The target is a plasmid stabilization protein from Bacteroidota, and the binder is an antibody Fv with a heavy chain (HC) and a light chain (LC), each numbered sequentially.

Target sequence: MIVKTKKSFNKDIDKISDSKLAQRIKETIEFIEKANTINQVHNLKKMKGDINAYRIRIGNYRLCFFFKNDIVELTIFAHRKDIYKYFP

Starting binder: VH: EVQLVESGGGLVQPGGSLRLSCAASGFTGNNYFMNWVRQAPGKGLEWVSWIRIFVGSTYYADSVKGRFTISRDNAKNSLSLQMNSLRDEDTAVYYCARLSLFSDDDDDDVWGQGTTVTVSS VL: DIQMTQSPSSVSASVGDRVTITCRASQGIYNYLAWYQQKPGKAPKFLIYAASTLQSGVPSRFSGSGSGTDFTLTISSLQPEDFATYYCLQYRTYIPTFGGGTKVEIK

Predicted complex (target, then binder):
């Protein structure tokens, strides 16, 4: 699937100093890139309040994105406590 | 300001190899895409390859797949295109670019000035 | 690969003319289409993304329309600085593809 990134996501990723967390994020993005359908993505949940909003669990963090027209748009990477303040 | 400068173009015989470089300056962060786009003399634009810097994932146009390799040189903050098994149809001006299409930035594209590759017997 | 068929290949026009350029995709690309402008000896300039959204700083005389397979770039009143070659680019897939280009020349 095509993966695009929003500026907000890029800023979130740039703040990460934990190399193990960074590696898990890289692996998750690579898996999405190689996946053919959204249903192949592990740890996926659909978000309430928007038909196109999803999240992936990475430990205590969430990788939040919109999926529309076969494109994944990565929007937020944040701690699970904070995602509903900023996403959708 | 973000700037891109290509180098490494030249004259090479068919079947030969050449390595292009793209020096990047003024970039912040690691989550962007770098591209090679080429233009043959008197012809249109052709996208060649991209790399997602943060992940390291790469993609190639069918015309160059298996012959060209895009990579990043972390020591020099530069992009490279290794071109092997060169053919006459690879003759072009080669641009490196950060294309804004693959992120939702309000920023413009950043393009280099291009470097010329000539494949000729 | 998604092939982009761009037409016309060239157009002769005068300052003030309305110019229309079309692109057709070999399969549906939703609105994942961009337009670029290129002047001789220079790198391409980004004009339009998502078929119809103008990039910041692009004059309002440029407009884009279309979805699916058929797309149009329109210059409502051609200016001297608009004489250039225009390219569409699909970015729905991991292998983006350009159209063949349309050269806009002074009549």
């Amino acid at each position: 699937m095509i993966v695009k990134t929003k500026k907000s996501f890029n800023k979130d990723i740039d703040k990460i100093s934990d190399s193990k967390l960074a590696q898990r994020i890289k692996e998750t993005i690579e898996f999405i890139e190689k996946a053919n359908t959204i249903n192949q993505v592990h740890n996926l949940k659909k978000m309430k309040g928007d038909i196109n909003a999803y999240r992936i669990r990475i430990g205590n963090y969430r990788l939040c994105f919109f999926f529309k027209n076969d494109i994944v748009e990565l929007t937020i990477f944040a701690h699970r406590k904070d995602i509903y303040k900023y996403f959708p | 300001e973000v700037q891109l400068v290509e180098s490494g173009g030249g004259l090479v015989q068919p079947g030969g190899s050449l390595r292009l470089s793209c020096a990047a300056s003024g970039f912040t962060g690691n989550n962007y895409f770098m591209n090679w786009v080429r233009q043959a003399p008197g012809k249109g634009l052709e996208w060649v390859s991209w790399i997602r810097i943060f992940v390291g994932s790469t993609y190639y146009a069918d015309s160059v797949k298996g012959r060209f390799t895009i990579s990043r040189d972390n020591a020099k903050n530069s992009l490279s295109l290794q071109m092997n098994s060169l053919r006459d149809e690879d003759t072009a001006v080669y641009y490196c670019a950060r294309l804004s299409l693959f992120s939702d930035d309000d920023d413009d594209d950043v393009w280099g000035q291009g470097t010329t590759v000539t494949v000729s017997s | 690969d998604i092939q982009m068929t761009q037409s016309p290949s060239s157009v002769s026009a005068s300052v003030g003319d309305r110019v229309t350029i079309t692109c057709r995709a070999s399969q549906g690309i939703y609105n994942y289409l961009a337009w670029y402008q290129q002047k001789p000896g220079k790198a391409p300039k980004f004009l339009i993304y998502a078929a119809s959204t103008l990039q910041s700083g692009v004059p309002s005389r440029f407009s884009g329309s279309g979805s699916g397979t058929d797309f149009t770039l329109t210059i409502s009143s051609l200016q001297p600085e608009d004489f250039a070659t225009y390219y569409c680019l699909q970015y729905r897939t991991y292998i983006p593809t350009f159209g063949g280009g349309t050269k806009v020349e002074i009549k």

The site on the target includes the N-terminal strand around Thr5, a helical surface with hydrophobic Ile13, Ile25 and Ile29 and acidic Asp14, Glu30 and Glu33, and the stretch from Asn69 to Glu73. All structures and effects described here come from computer prediction, not from measurement. Each mutant is compared with the parent, meaning the best design so far.

HC Ser57 hydrogen-bonds to target Glu33. Is a colleague right to expect poorer binding from HC Ser57 to Thr?

Result: No, predicted binding is comparable, and the parent stays. Threonine keeps the hydroxyl group and the hydrogen bond. It also packs against target Glu33, to no evident benefit.

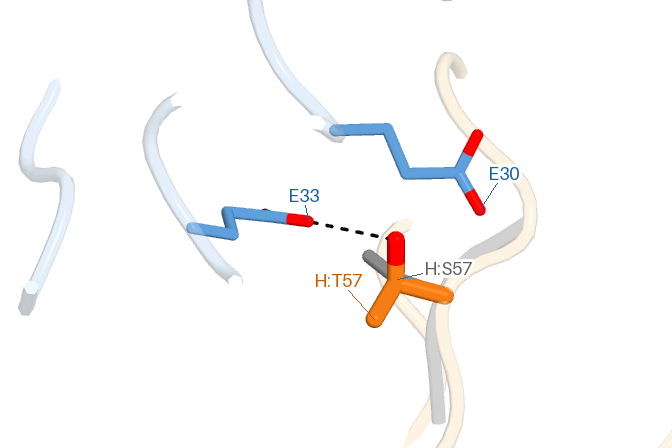
HC Ser57 to Thr near target Glu30 and Glu33, with the old side chain gray, the new one orange and target residues blue. These views use one predicted model apiece and draw its polar contacts as dashes; only those that persist from model to model count as bonds in the text.

What verdict would you give HC Ser57 to Lys, which replaces that same partner of target Glu33 with a positive side chain?

Result: Unfavourable; predicted binding drops sharply, and the complex cannot be modelled reliably. Since threonine fits, lysine may simply be too long. An opposite charge nearby does not guarantee a salt bridge.

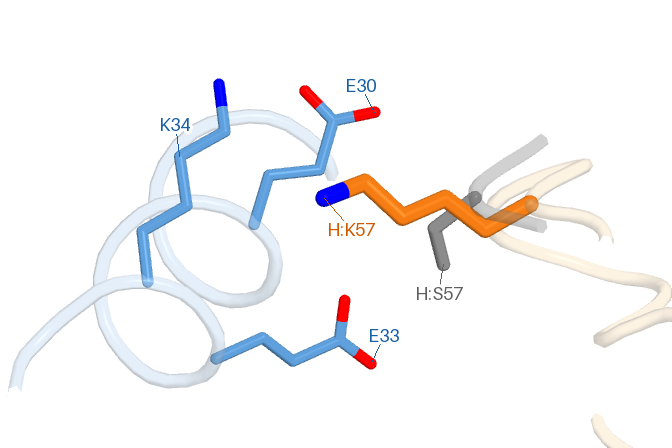
HC Ser57 to Lys near target Glu30, Glu33 and Lys34.

LC Tyr94 lies against target Met1, Ile2 and Glu33 and hydrogen-bonds to the backbones of Met1 and Glu33. Is LC Tyr94 to Val a help, a hindrance, or neither?

Result: Neither, really, in the prediction, so it is not kept. Valine retains only the packing on target Ile2. Elsewhere, HC Asn31 reaches target Ile13 and LC Tyr32 bonds to the backbone of target Asn69, which may offset the loss.

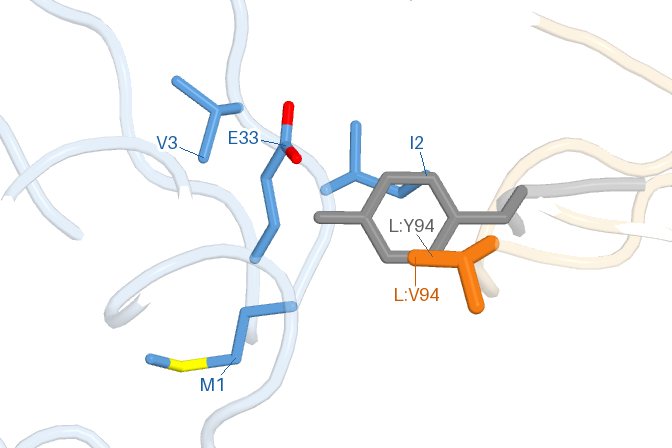
LC Tyr94 to Val near target Met1, Ile2, Val3 and Glu33.

HC Asn31 hydrogen-bonds to and rests on target Asn10, while HC Asp105 only grazes target Lys7 and Asn10. Is it true that HC Asn31 to Tyr with HC Asp105 to Glu weakens predicted binding?

Result: Yes, greatly, and no dependable model of the complex emerges. A bulky ring may not fit where the small amide sits, but the two mutations cannot be judged separately.

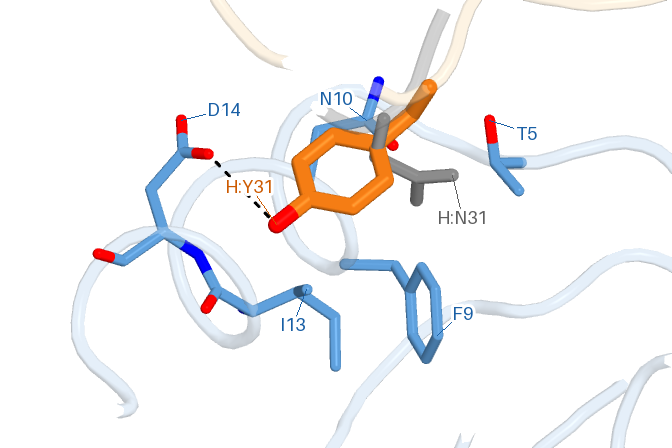
HC Asn31 to Tyr near target Thr5, Asn10, Ile13 and Asp14.

HC Ser103 makes only faint contact with target Thr5 and Asn10. How would you judge HC Ser103 to Gln?

Result: Unfavourable; computed binding falls steeply, and the binder's placement is uncertain. In the parent, the flanking HC Phe102 and Asp104 both pair backbone to backbone with target Thr5, so a long side chain between them may push the loop off that strand.

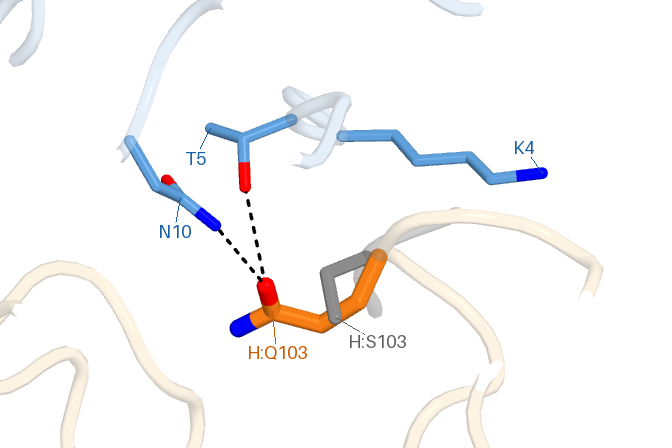
HC Ser103 to Gln near target Lys4, Thr5 and Asn10.

HC Phe54 nestles among target Ile13, Ile25, Lys26 and Ile29, and HC Asp105 brushes target Lys7 and Asn10. Does HC Phe54 to Asp with HC Asp105 to Arg help, hinder, or do neither?

Result: A large hindrance to predicted binding, leaving no trustworthy contacts to inspect. Putting a charge on a hydrophobic patch is the likely cost, though the arginine may contribute.

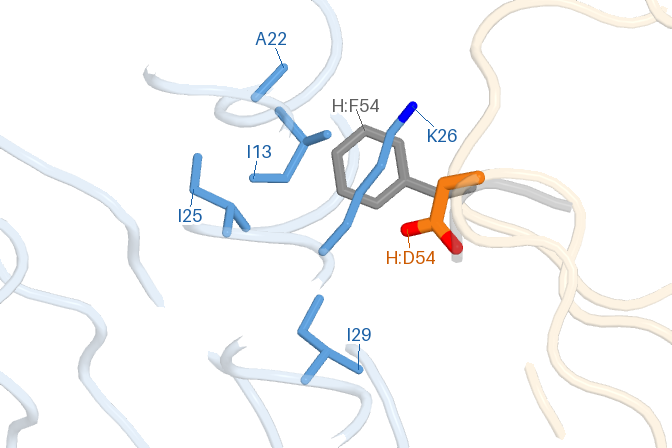
HC Phe54 to Asp, laid onto the parent's pose, near target Ile13, Ile25, Lys26 and Ile29.

LC Pro96 has no consistent contact with the target. Would you agree with a colleague who expects LC Pro96 to Val to bind more poorly?

Result: No, it is predicted to bind more strongly, and this mutant becomes the parent. Valine makes no lasting contact either, although LC Tyr32 gains a hydrogen bond to the backbone of target Asn69. Removing proline's constraint may let the loop settle differently, but the contacts alone do not explain the gain.

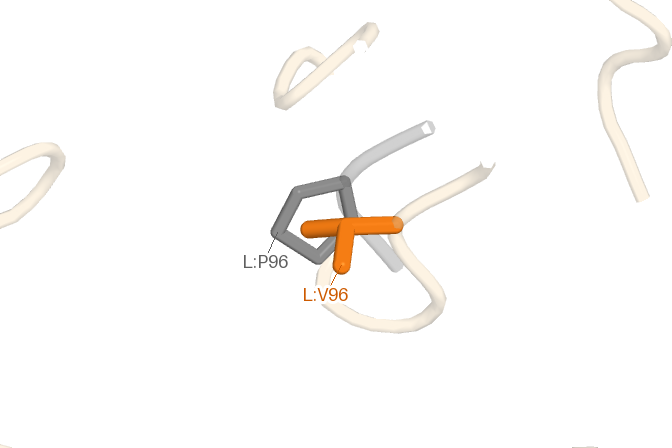
LC Pro96 to Val, with no target residue close enough to be drawn.

In this parent, HC Asn30 just skims target Ile13 and Asp14. What is your verdict on HC Asn30 to Arg?

Result: Neutral; modelled binding is flat, and the parent stays. Arginine packs against target Ile13 and Asp14, hydrogen-bonds to the backbones of Ile13 and Ile16, and bonds to Asp14 through its own backbone. The LC meanwhile loses contacts with target Asn69 and Asp70, perhaps cancelling the benefit.

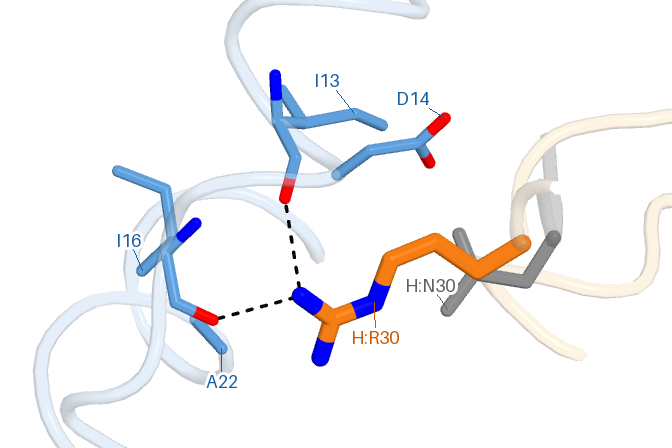
HC Asn30 to Arg near target Ile13, Asp14, Ile16 and Ala22.

LC Arg92 forms a salt bridge with target Asp70. LC Tyr94 rests on target Met1, Ile2 and Glu33 and bonds to the backbones of Met1 and Val3. Is LC Arg92 to Tyr with LC Tyr94 to Leu a help, a hindrance, or neither?

Result: A hindrance; predicted binding goes down. The salt bridge gives way to a hydrogen bond, leucine touches only target Ile2, and HC Asp104 loses its backbone pairing with target Thr5. The earlier tolerance of valine at LC 94 casts suspicion on losing the arginine, without proving it.

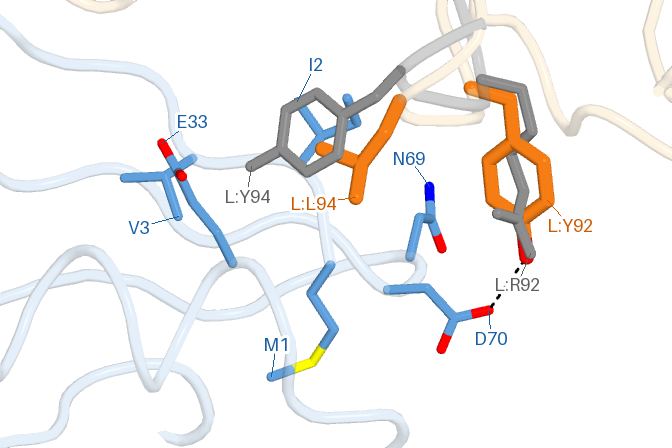
LC Arg92 to Tyr and LC Tyr94 to Leu near target Met1, Ile2, Glu33 and Asp70.

HC Ser103 lightly touches target Lys4, Thr5 and Asn10. Is it true that HC Ser103 to Thr lowers predicted binding?

Result: No, it is comparable, and the parent stays. Threonine makes the same light contacts. Set beside the glutamine mutant, this suggests room for a small hydroxyl side chain but not for a long one.

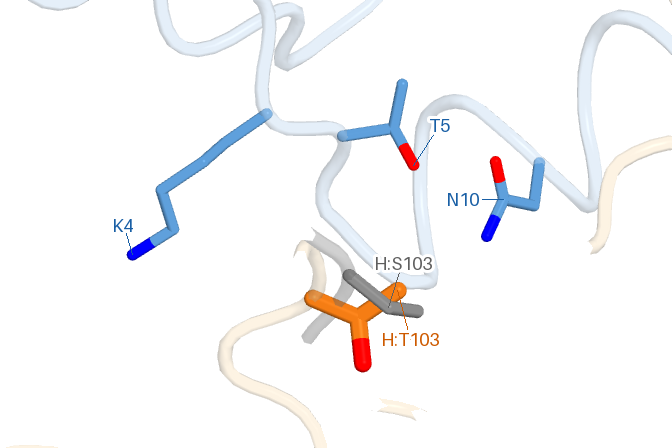
HC Ser103 to Thr near target Lys4, Thr5 and Asn10.

HC Gly29 scarcely reaches target Asp14, and HC Val55 sits against target Ile29 and Glu30. How would you rate HC Gly29 to Phe with HC Val55 to Ile?

Result: Unfavourable; computed binding is far weaker, with no reliable arrangement of the complex. Replacing flexible glycine with a large ring could distort its loop, but crowding by the isoleucine cannot be excluded.

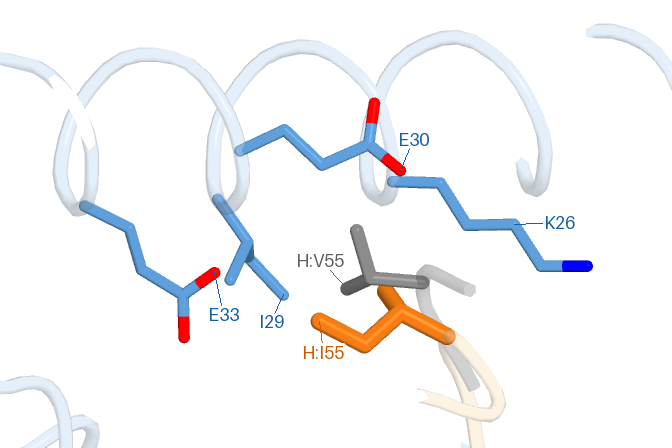
HC Val55 to Ile near target Lys26, Ile29, Glu30 and Glu33.

In the current parent, HC Asp105 forms a salt bridge with target Lys4 but lies near the like charge of target Glu73. Will HC Asp105 to Tyr help, hinder, or do neither?

Result: It helps predicted binding, and this mutant becomes the parent. Tyrosine packs against target Asn10 and Asp14 and hydrogen-bonds to Asp14. These contacts, with relief of the repulsion, seem to outweigh the losses, which include the Lys4 salt bridge and another between HC Asp107 and target Lys7.

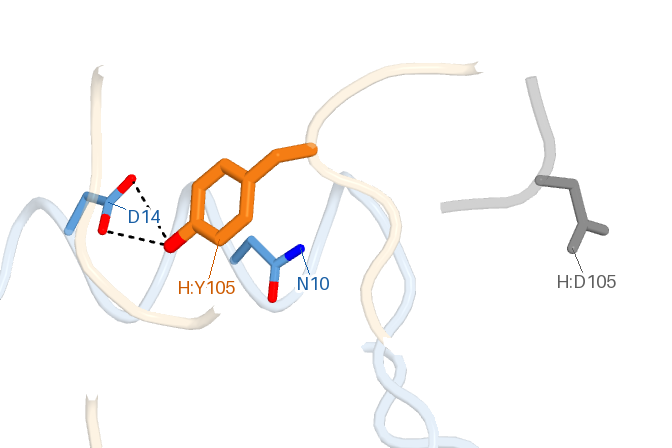
HC Asp105 to Tyr near target Asn10 and Asp14, with the old binder laid onto the new pose.

The backbone of HC Asn30 now bonds to target Asp14, while HC Asp104 pairs with the backbone of target Thr5 and lies against Lys6 and Lys7. Is a colleague right to expect poorer binding from HC Asn30 to Arg with HC Asp104 to Glu?

Result: No, modelled binding is stronger, and both mutations pass into the parent. Arginine again engages target Ile13, Asp14 and Ile16. Glutamate keeps the aspartate's contacts and adds a backbone hydrogen bond to target Asn10, despite approaching Glu73, and HC Asp106 gains a salt bridge with target Lys7. Arginine alone is neutral in an earlier parent, so the gain may come from the glutamate or from the combination.

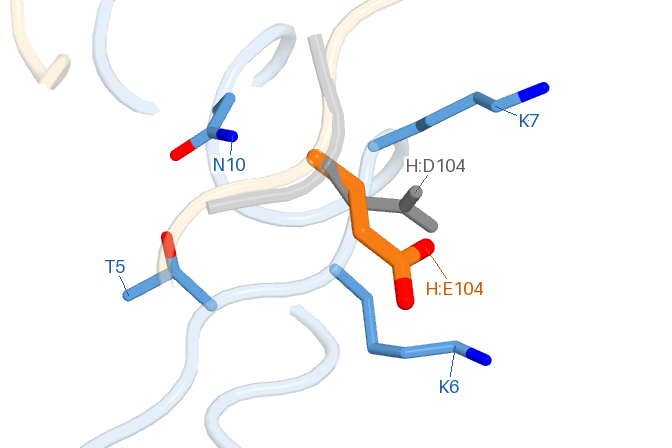
HC Asp104 to Glu near target Thr5, Lys6, Lys7 and Asn10.

HC Phe54 still covers target Ile13, Ile25, Lys26 and Ile29, and HC Tyr105 leans on target Asn10. What verdict would you give HC Phe54 to Val with HC Tyr105 to Leu?

Result: Unfavourable; predicted binding falls a long way, and the binder cannot be placed with confidence. Both replacements are hydrophobic, but they probably lack the reach and broad face of the rings. Either could be responsible.

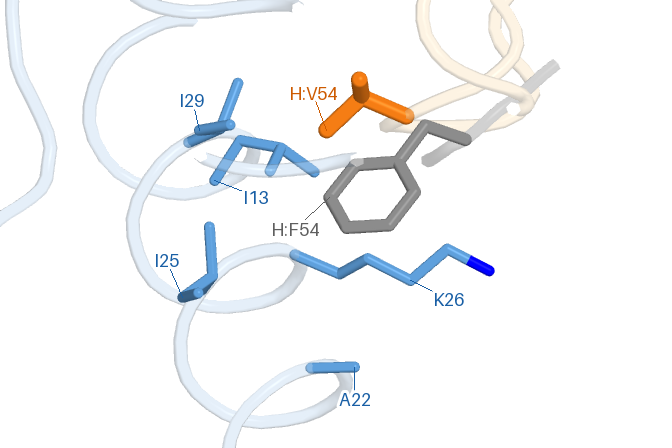
HC Phe54 to Val near target Ile13, Ile25, Lys26 and Ile29.

HC Ser103 now hydrogen-bonds to target Thr5 and Asn10, while LC Thr93 hardly meets target Ile2. Is HC Ser103 to Gly with LC Thr93 to Asn a help, a hindrance, or neither?

Result: A major hindrance in the prediction. Glycine loses both hydrogen bonds, HC Arg30 loses its packing, and HC Asn31 loses a bond to target Thr5. The new LC asparagine stays as marginal as the threonine, so the missing hydroxyl and a looser HC loop are the likelier cause, though neither mutation is tested alone.

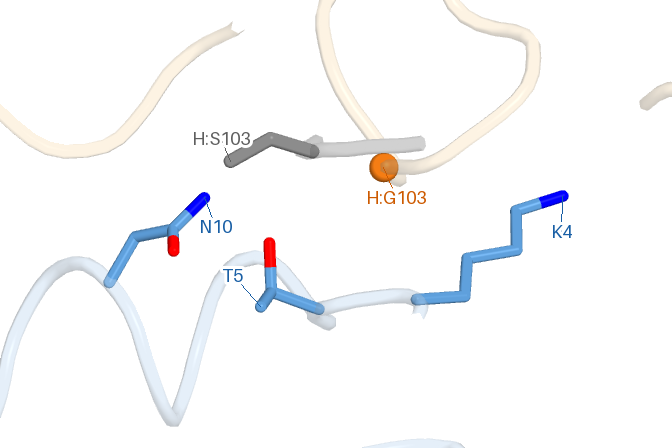
HC Ser103 to Gly near target Lys4, Thr5 and Asn10.

HC Arg30 contacts target Ile13, Asp14 and Ile16, and HC Val55 rests on target Ile29 and Glu30. Is it true that HC Arg30 to Asn with HC Val55 to Arg reduces predicted binding?

Result: Yes, severely, and the geometry of the complex is unresolved. Earlier parents accommodate asparagine at HC 30, which points toward HC 55, where a long, charged arginine probably fits poorly against target Ile29, even with Glu30 nearby.

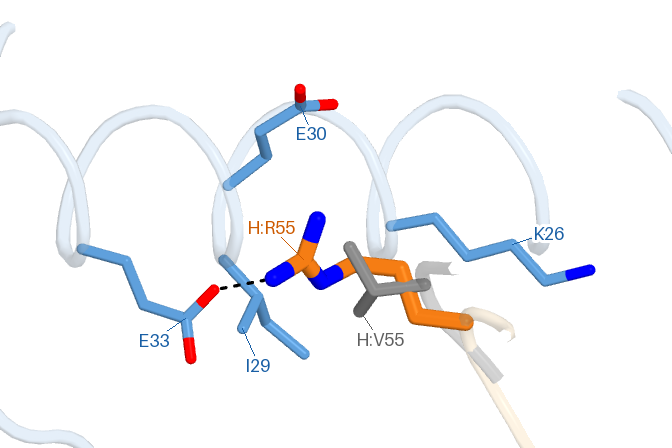
HC Val55 to Arg near target Lys26, Ile29, Glu30 and Glu33.

The best design overall carries LC Pro96 to Val, HC Asp105 to Tyr, HC Asn30 to Arg and HC Asp104 to Glu. It is predicted to bind far better than the starting binder, and its interface is modelled with confidence.

Final binder: VH: EVQLVESGGGLVQPGGSLRLSCAASGFTGRNYFMNWVRQAPGKGLEWVSWIRIFVGSTYYADSVKGRFTISRDNAKNSLSLQMNSLRDEDTAVYYCARLSLFSEYDDDDVWGQGTTVTVSS VL: DIQMTQSPSSVSASVGDRVTITCRASQGIYNYLAWYQQKPGKAPKFLIYAASTLQSGVPSRFSGSGSGTDFTLTISSLQPEDFATYYCLQYRTYIVTFGGGTKVEIK

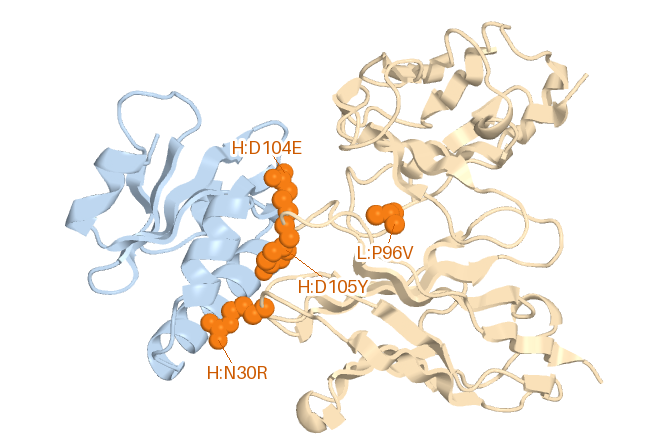
The whole final complex, with the target pale blue, the binder pale orange and the side chains that differ from the start as orange spheres.

Against this target, the predictions favour a large aromatic ring at HC 54 on the patch of target Ile13, Ile25 and Ile29, with a compact hydrophobic residue at HC 55 beside it. They favour backbone pairing of HC 102 and 104 with target Thr5, a small hydroxyl side chain at HC 103, and tyrosine over aspartate at HC 105, which joins HC Asn31 at target Asn10. Arginine at HC 30 and glutamate at HC 104 are favoured as a pair.

The target's acidic residues are met by HC Arg52 and a serine or threonine at HC 57 for Glu33, and by LC Arg92 for Asp70. LC 94 accepts tyrosine or valine against target Ile2, and LC 96 does better as valine than as proline despite lacking steady contact.

The predictions argue most clearly against long side chains at HC 57 and 103. With less certainty, because those mutations come in pairs, they also discourage shrinking or charging HC 54, adding bulk at HC 29, 31 or 55, placing glycine at HC 103, and giving up the salt bridge at LC 92.